# A minibinder against universal stress protein G

The surface covered on universal stress protein G from Vibrionales is built around a β-strand near the end of the chain, together with nearby loops, parts of two helices and the amino terminus. The binder is a 63-residue miniprotein. All structures here are models, and every effect on binding comes from computation rather than experiment.

Target sequence: MSLNRILMPVDLAYPEVVKREVEMALKLISENGVIDMLYVDDARVHHSMVPTVSGSTFSDKHLSVFDSVQTMLEELVPRPHRGKSIIRNGIVFDEVVIQAKQSNADAIVMASAKPKFRSYLLGSNAAKVVRHAHCSVFVVR

Starting binder sequence: MSKIKELVAPIHFVSGGPLDVEVNFRRQLPEGLSDEELLEQIRSFLRDVAEILEILEEAAREQ

Modelled complex:
Amino acid sequence: MSLNRILMPVDLAYPEVVKREVEMALKLISENGVIDMLYVDDARVHHSMVPTVSGSTFSDKHLSVFDSVQTMLEELVPRPHRGKSIIRNGIVFDEVVIQAKQSNADAIVMASAKPKFRSYLLGSNAAKVVRHAHCSVFVVR
Amino acid sequence: MSKIKELVAPIHFVSGGPLDVEVNFRRQLPEGLSDEELLEQIRSFLRDVAEILEILEEAAREQ
């Protein structure tokens, strides 16, 4: 099984979890394979988070998120394995499954649930991705 | 003609197993496979699963 394209959903609040995802992906990835990092933003716009006076906007938040994902990809993934930084808007498991299919990912490498409460059961997003993805899913604990 | 559309092999460690990862191996199959073609897809899938598990075992030993 050649893993030439790995899709990696990331949670920017937990960079240590992303490091473990990358470490696992690098053990699995083929010599010329690439890792695409995916951040899924909530589809719902939070009205109180768009101040008109401060100059901070919803689009400014998304540009900052993209920069954060790109920085994470560049800091954690060796250059030969760097794929794309992808921002999607929607329900997390849906967007992961959709992006994996659109990118022709050979596998998804993602975190389980919360980093401090390891479980022998998958978190809800991981369980749904496992159920609905068209490719192999590696769930890092 | 086979109607089987995919192969799935979940590998879950109930007691916290020797690996830091849980895996659901999955492969989509072409439509209309003959019985012989289906059996070869199954053999190929199992070889690929074994190869990945060997990689993970070797990585665990190097820690």

At the outset, the binder's second strand runs alongside target residues S136 to R141, pairing with them through backbone hydrogen bonds. The binder's helix lies across target residues M1, M24, K27 and L28. Each round mutates the incumbent, meaning the best design so far, and is judged against it.

Round 1. G17D+Q28I changes a binder loop and the second strand. G17 has no lasting contact with the target, while Q28 hydrogen-bonds to the backbone of target H134. The pair is predicted to hurt binding badly, and the starting design remains the incumbent. The variant cannot be placed reliably on the target. An isoleucine side chain cannot form glutamine's hydrogen bond, and aspartate may strain a loop that depends on glycine's flexibility, but the two effects cannot be separated.

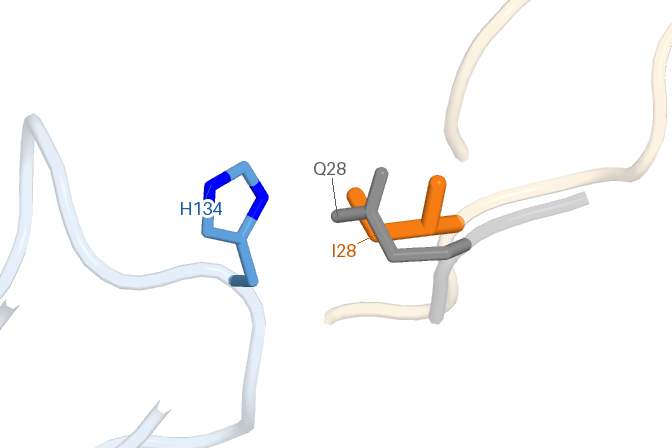
Q28I near target H134, with the variant laid onto the earlier design's pose and the old side chain in gray, the new one in orange and target residues in blue. Here and below, any dashes link polar atoms that lie close in one sampled model; a bond that most other predictions lack is treated as absent in the text.

Round 2. E22I falls in the binder's pairing strand, where E22 bonds backbone to backbone with target V139 and lies against target R141, forming a salt bridge. With E22I in place, predicted binding rises, and the variant becomes the incumbent. I22 keeps the backbone bond, still leans on R141 and now reaches target L122. Nonpolar contact with the leucine and the arginine's aliphatic stem probably outweighs the lost charge pair.

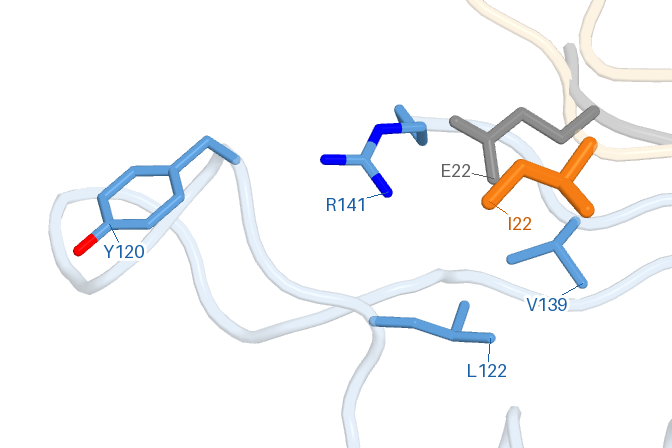
E22I with target Y120, L122, V139 and R141.

Round 3. D48N+I55M alters the binder's helix. D48 rests against target M1 and hydrogen-bonds to its backbone, and I55 touches target K27. Against the incumbent, the pair is predicted to make a far poorer binder, and it is dropped. No dependable model of the complex emerges. Asparagine removes a negative charge near the target's amino terminus, and methionine replaces a compact side chain with a flexible one. Either could be responsible.

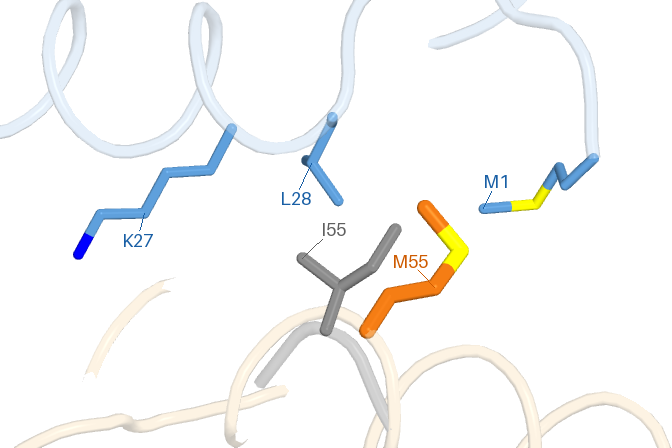
I55M with target M1, K27 and L28.

Round 4. I52L exchanges one isomer for another in the binder's helix, where I52 nestles among target M1, L28 and F138. The mutation appears very damaging to computed binding and is set aside. L52 keeps M1 but loses L28 and F138, and a new hydrogen bond from binder N24 to the backbone of target V130 does not make up the difference. Leucine branches one carbon farther from the backbone, so shape, more than hydrophobicity alone, seems to matter here.

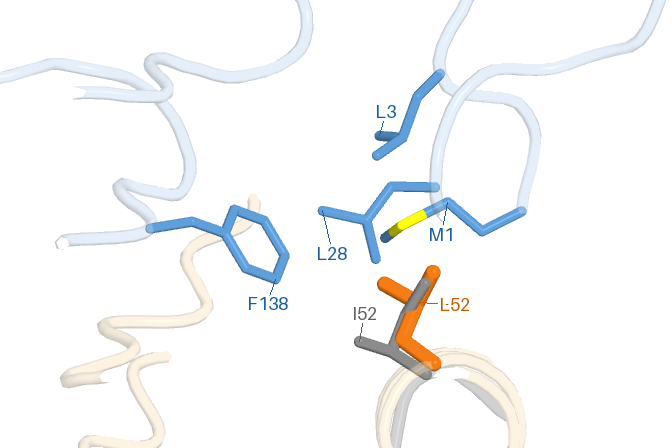
I52L with target M1, L3, L28 and F138.

Round 5. R26E+D48T involves both strand and helix. Binder R26 hydrogen-bonds to the backbone of target A133, lies along H134 and C135, and bonds through its own backbone to S136. Binder D48 contacts target M1 as before. With these mutations in place, modelled binding falls steeply, and the incumbent stands. The variant has no well-defined position on the target. Glutamate cannot donate a hydrogen bond to a backbone carbonyl as arginine can, and threonine removes the charge at position 48. Both replacements of D48 have come with another mutation, so its own contribution is unresolved.

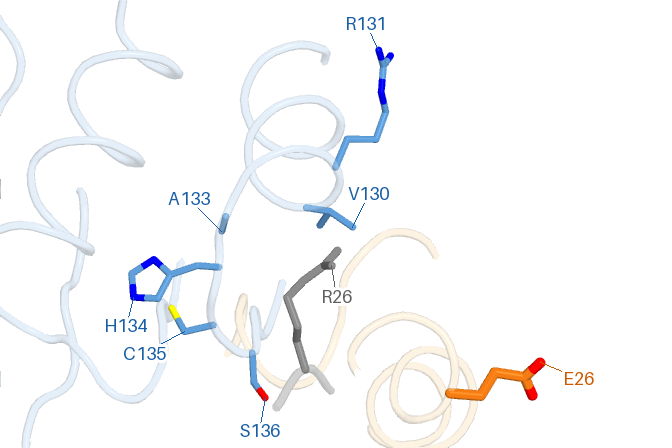
R26E near target V130, R131 and A133 to S136, with the variant laid onto the earlier design's pose.

Round 6. I52Y puts an aromatic ring at the binder helix position that touches target M1, L28 and F138. The variant is predicted to be a poorer binder than the incumbent and is not kept. Y52 contacts M1, L3 and L28 and hydrogen-bonds to the backbone of M1, but it loses F138, and binder E51 loses its own bond to M1. Tyrosine's wider reach may explain why it costs less than leucine. Both give up F138, which suggests that isoleucine's fit against that ring is valuable.

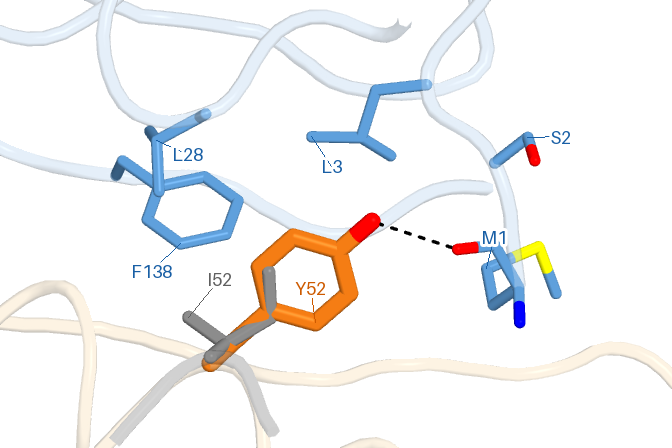
I52Y with target M1, S2, L3, L28 and F138.

Round 7. L56M lies one helical turn farther along the binder, where L56 sits against target M24. The prediction is a large loss of binding, so leucine stays. M56 makes no persistent contact with the target. Although methionine is similar in size and also nonpolar, its unbranched, mobile chain probably fills this spot less well.

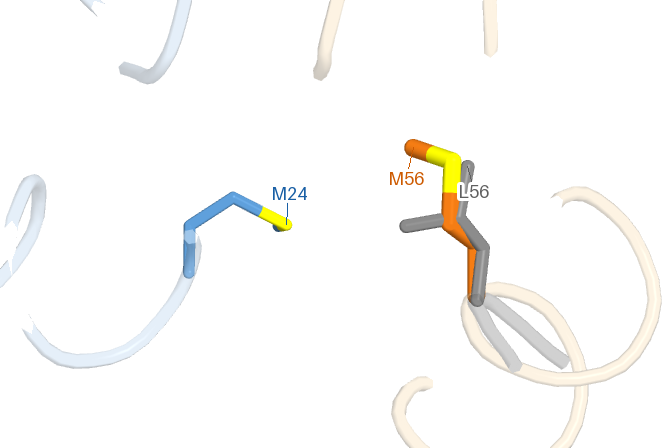
L56M with target M24.

Round 8. F25H changes a ring on the binder's pairing strand. In the incumbent, F25 touches target M1. With F25H in place, computed binding rises, and the new incumbent carries E22I+F25H. H25 exchanges the M1 contact for a hydrogen bond to target S136, and binder I55 gains contact with target L28. A smaller ring with polar nitrogens seems to suit the neighboring serine, and it may also let the helix settle more closely.

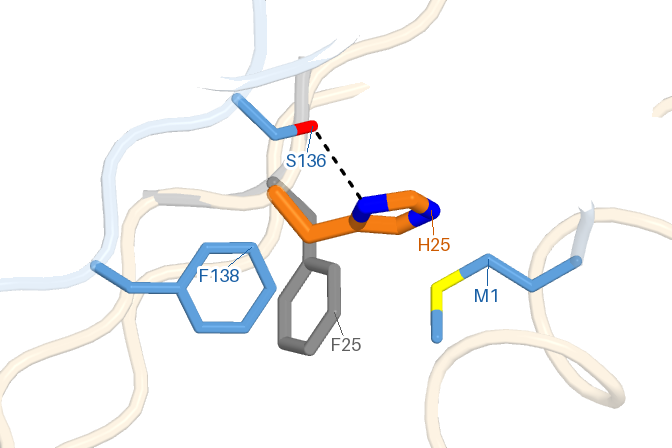
F25H with target M1, S136 and F138.

Round 9. D20L sits at one end of the paired stretch. Binder D20 bonds backbone to backbone with target R141, lies against it and, in the present incumbent, forms a salt bridge with it. This mutation is expected to weaken binding, and it is discarded. L20 preserves the backbone bond and the packing, but the salt bridge is gone and binder I22 no longer touches R141. With the acid at position 22 already removed, the arginine probably benefits from having one at position 20.

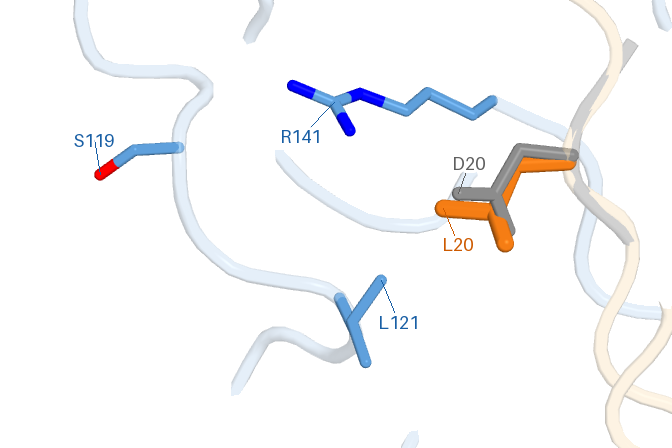
D20L with target S119, L121 and R141.

Round 10. E62Q removes a charge near the end of the binder's helix, where E62 forms a salt bridge with target K27. Predicted binding is about the same, and the incumbent keeps its glutamate. Q62 hydrogen-bonds to the same lysine. At this peripheral position, a neutral polar partner apparently serves about as well as a charged one.

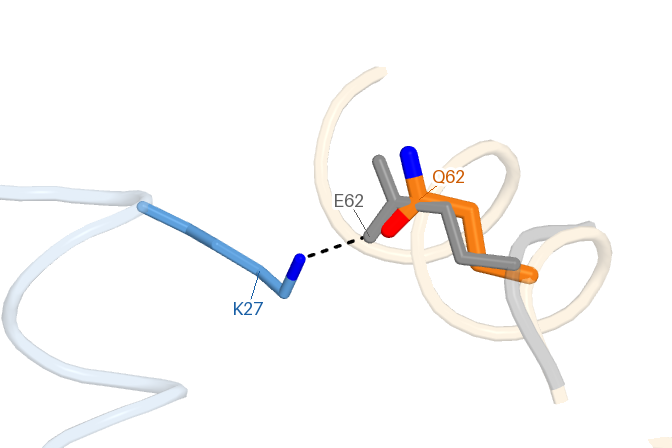
E62Q with target K27.

Round 11. D20R+V23W places two large residues in the binder's pairing strand. D20 has its backbone bond, packing and salt bridge with target R141, and V23 rests on target F138. With the pair in place, modelled binding drops sharply, and neither mutation is carried forward. The bound arrangement is too uncertain to read contacts from. Arginine would bring like charges together at R141, and tryptophan may be too bulky beside F138, though this round cannot apportion the loss.

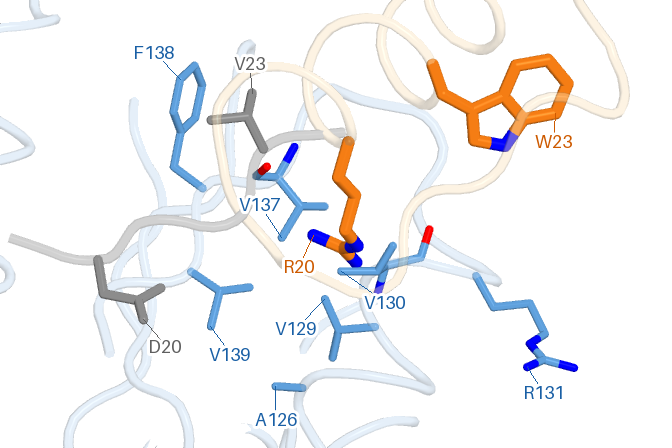
D20R+V23W near target A126, V129 to R131 and V137 to V139, with the variant laid onto the earlier design's pose.

Round 12. I22L revisits the binder strand position that contacts target L122 and R141 and pairs with the backbone of V139. The variant is predicted to bind much as the incumbent does, so I22 is retained. L22 keeps L122 and the backbone bond, and leans on V139 in place of R141. Both isomers reach L122, which the original glutamate does not. This site seems to reward nonpolar bulk while being less particular about branching than position 52.

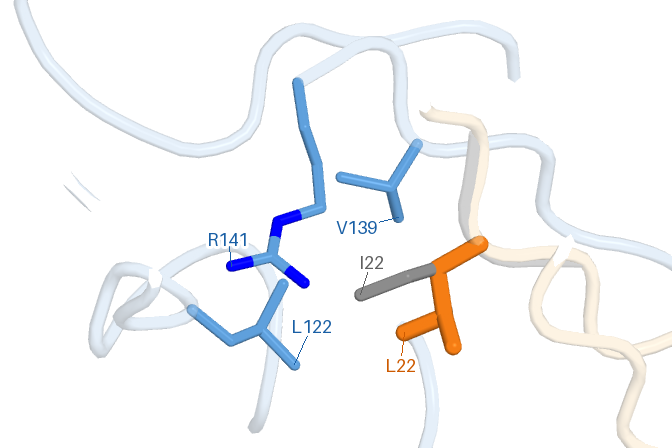
I22L with target L122, V139 and R141.

Round 13. V23A shortens the binder strand residue that rests on target F138. The computed effect on binding is strongly unfavorable, and valine stays. The model no longer settles on a trustworthy complex. Alanine covers less of the phenyl ring and is a weaker strand former, and either could loosen the pairing. Together with the less conclusive tryptophan result, this suggests a site suited to a medium-sized, β-branched residue.

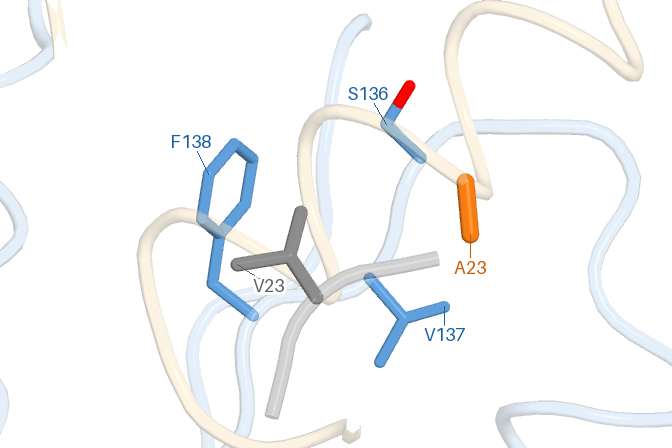
V23A near target S136, V137 and F138, with the variant laid onto the earlier design's pose.

Round 14. V21L enlarges a binder strand residue that, in the incumbent, only grazes target M24 and V139. With V21L in place, predicted binding falls a long way, and the mutation is rejected. L21 presses against target M24 and V140, and binder I22 gains contact with V139. However, binder D20 loses its backbone bond to target R141, and I22 loses touch with that arginine too. The longer side chain may pry this end of the strand out of position, at a cost that the extra packing does not repay.

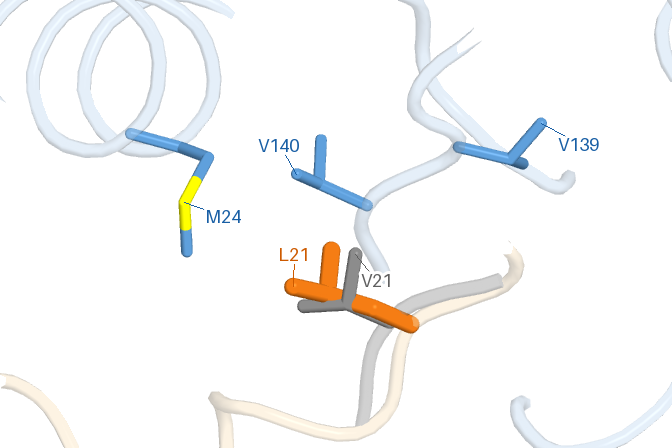
V21L with target M24, V139 and V140.

Round 15. H25S puts a small hydroxyl side chain where the binder's histidine hydrogen-bonds to target S136. Against the incumbent, the variant is predicted to be a much weaker binder, and histidine is kept. S25 holds no stable contact with the target, although binder I22 picks up V139. Polarity alone seems insufficient. Serine is probably too short, phenylalanine supplies bulk without the hydrogen bond, and histidine offers both.

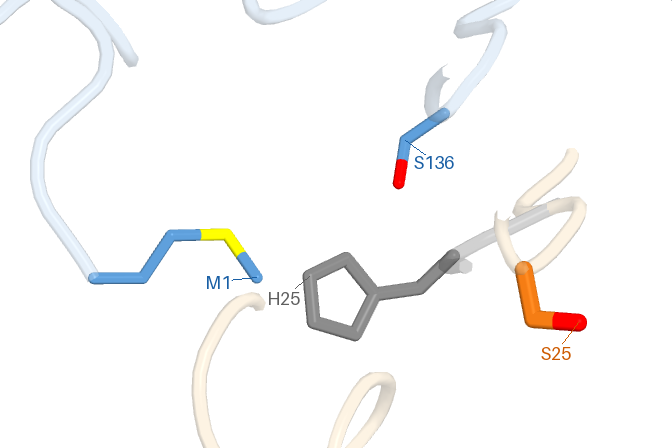
H25S with target M1 and S136.

Round 16. D20E+N24I changes two residues of the binder's pairing strand. D20 meets target R141 through a backbone bond, packing and a salt bridge, while N24 touches target V130 and pairs with the backbone of V137. The pair is predicted to help binding, and the variant becomes the incumbent. E20 and I24 make the same contacts as their predecessors, so the contacts alone do not explain the gain. Glutamate may reach the arginine more comfortably, and isoleucine may suit both the strand and the nonpolar V130, but neither is tested alone.

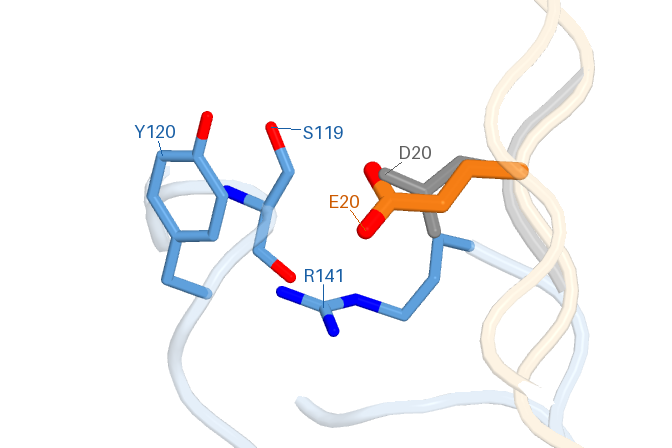
D20E with target S119, Y120 and R141.

The best design overall carries D20E+E22I+N24I+F25H. It is predicted to bind far better than the starting design, and its interface is modelled with confidence.

Final binder sequence: MSKIKELVAPIHFVSGGPLEVIVIHRRQLPEGLSDEELLEQIRSFLRDVAEILEILEEAAREQ

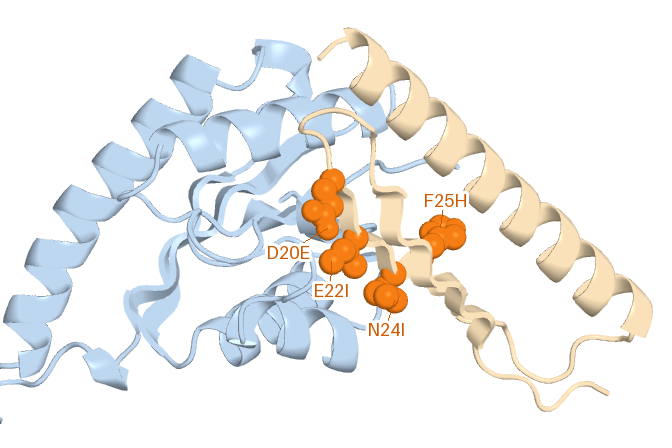
The whole final complex, with the target in pale blue, the binder in pale orange and the side chains that differ from the start as orange spheres.

For this target, the predictions favor a binder strand that keeps its backbone paired with target S136, V137, V139 and R141. Along that strand they favor an acid at binder position 20 facing target R141, isoleucine or leucine at 22 against L122, and histidine at 25 reaching S136. Valine is preferred at 21, and at 23 against F138. Isoleucine at 24, beside target V130, is supported only in combination with E20. Binder R26 and Q28 hydrogen-bond to the backbone around target V130 to H134 and are sensible to retain, though neither is tested on its own.

On the binder's helix, the predictions favor isoleucine at 52 against target M1 and F138, and leucine at 56 against M24. D48 at target M1 and I55 at K27 and L28 are also prudent to keep, on the weaker evidence of paired mutations, while position 62 accepts glutamate or glutamine opposite K27. The changes to avoid are removing the acid at 20, enlarging 21, shrinking 23 or 25, and assuming that one nonpolar side chain can stand in for another at 52 or 56.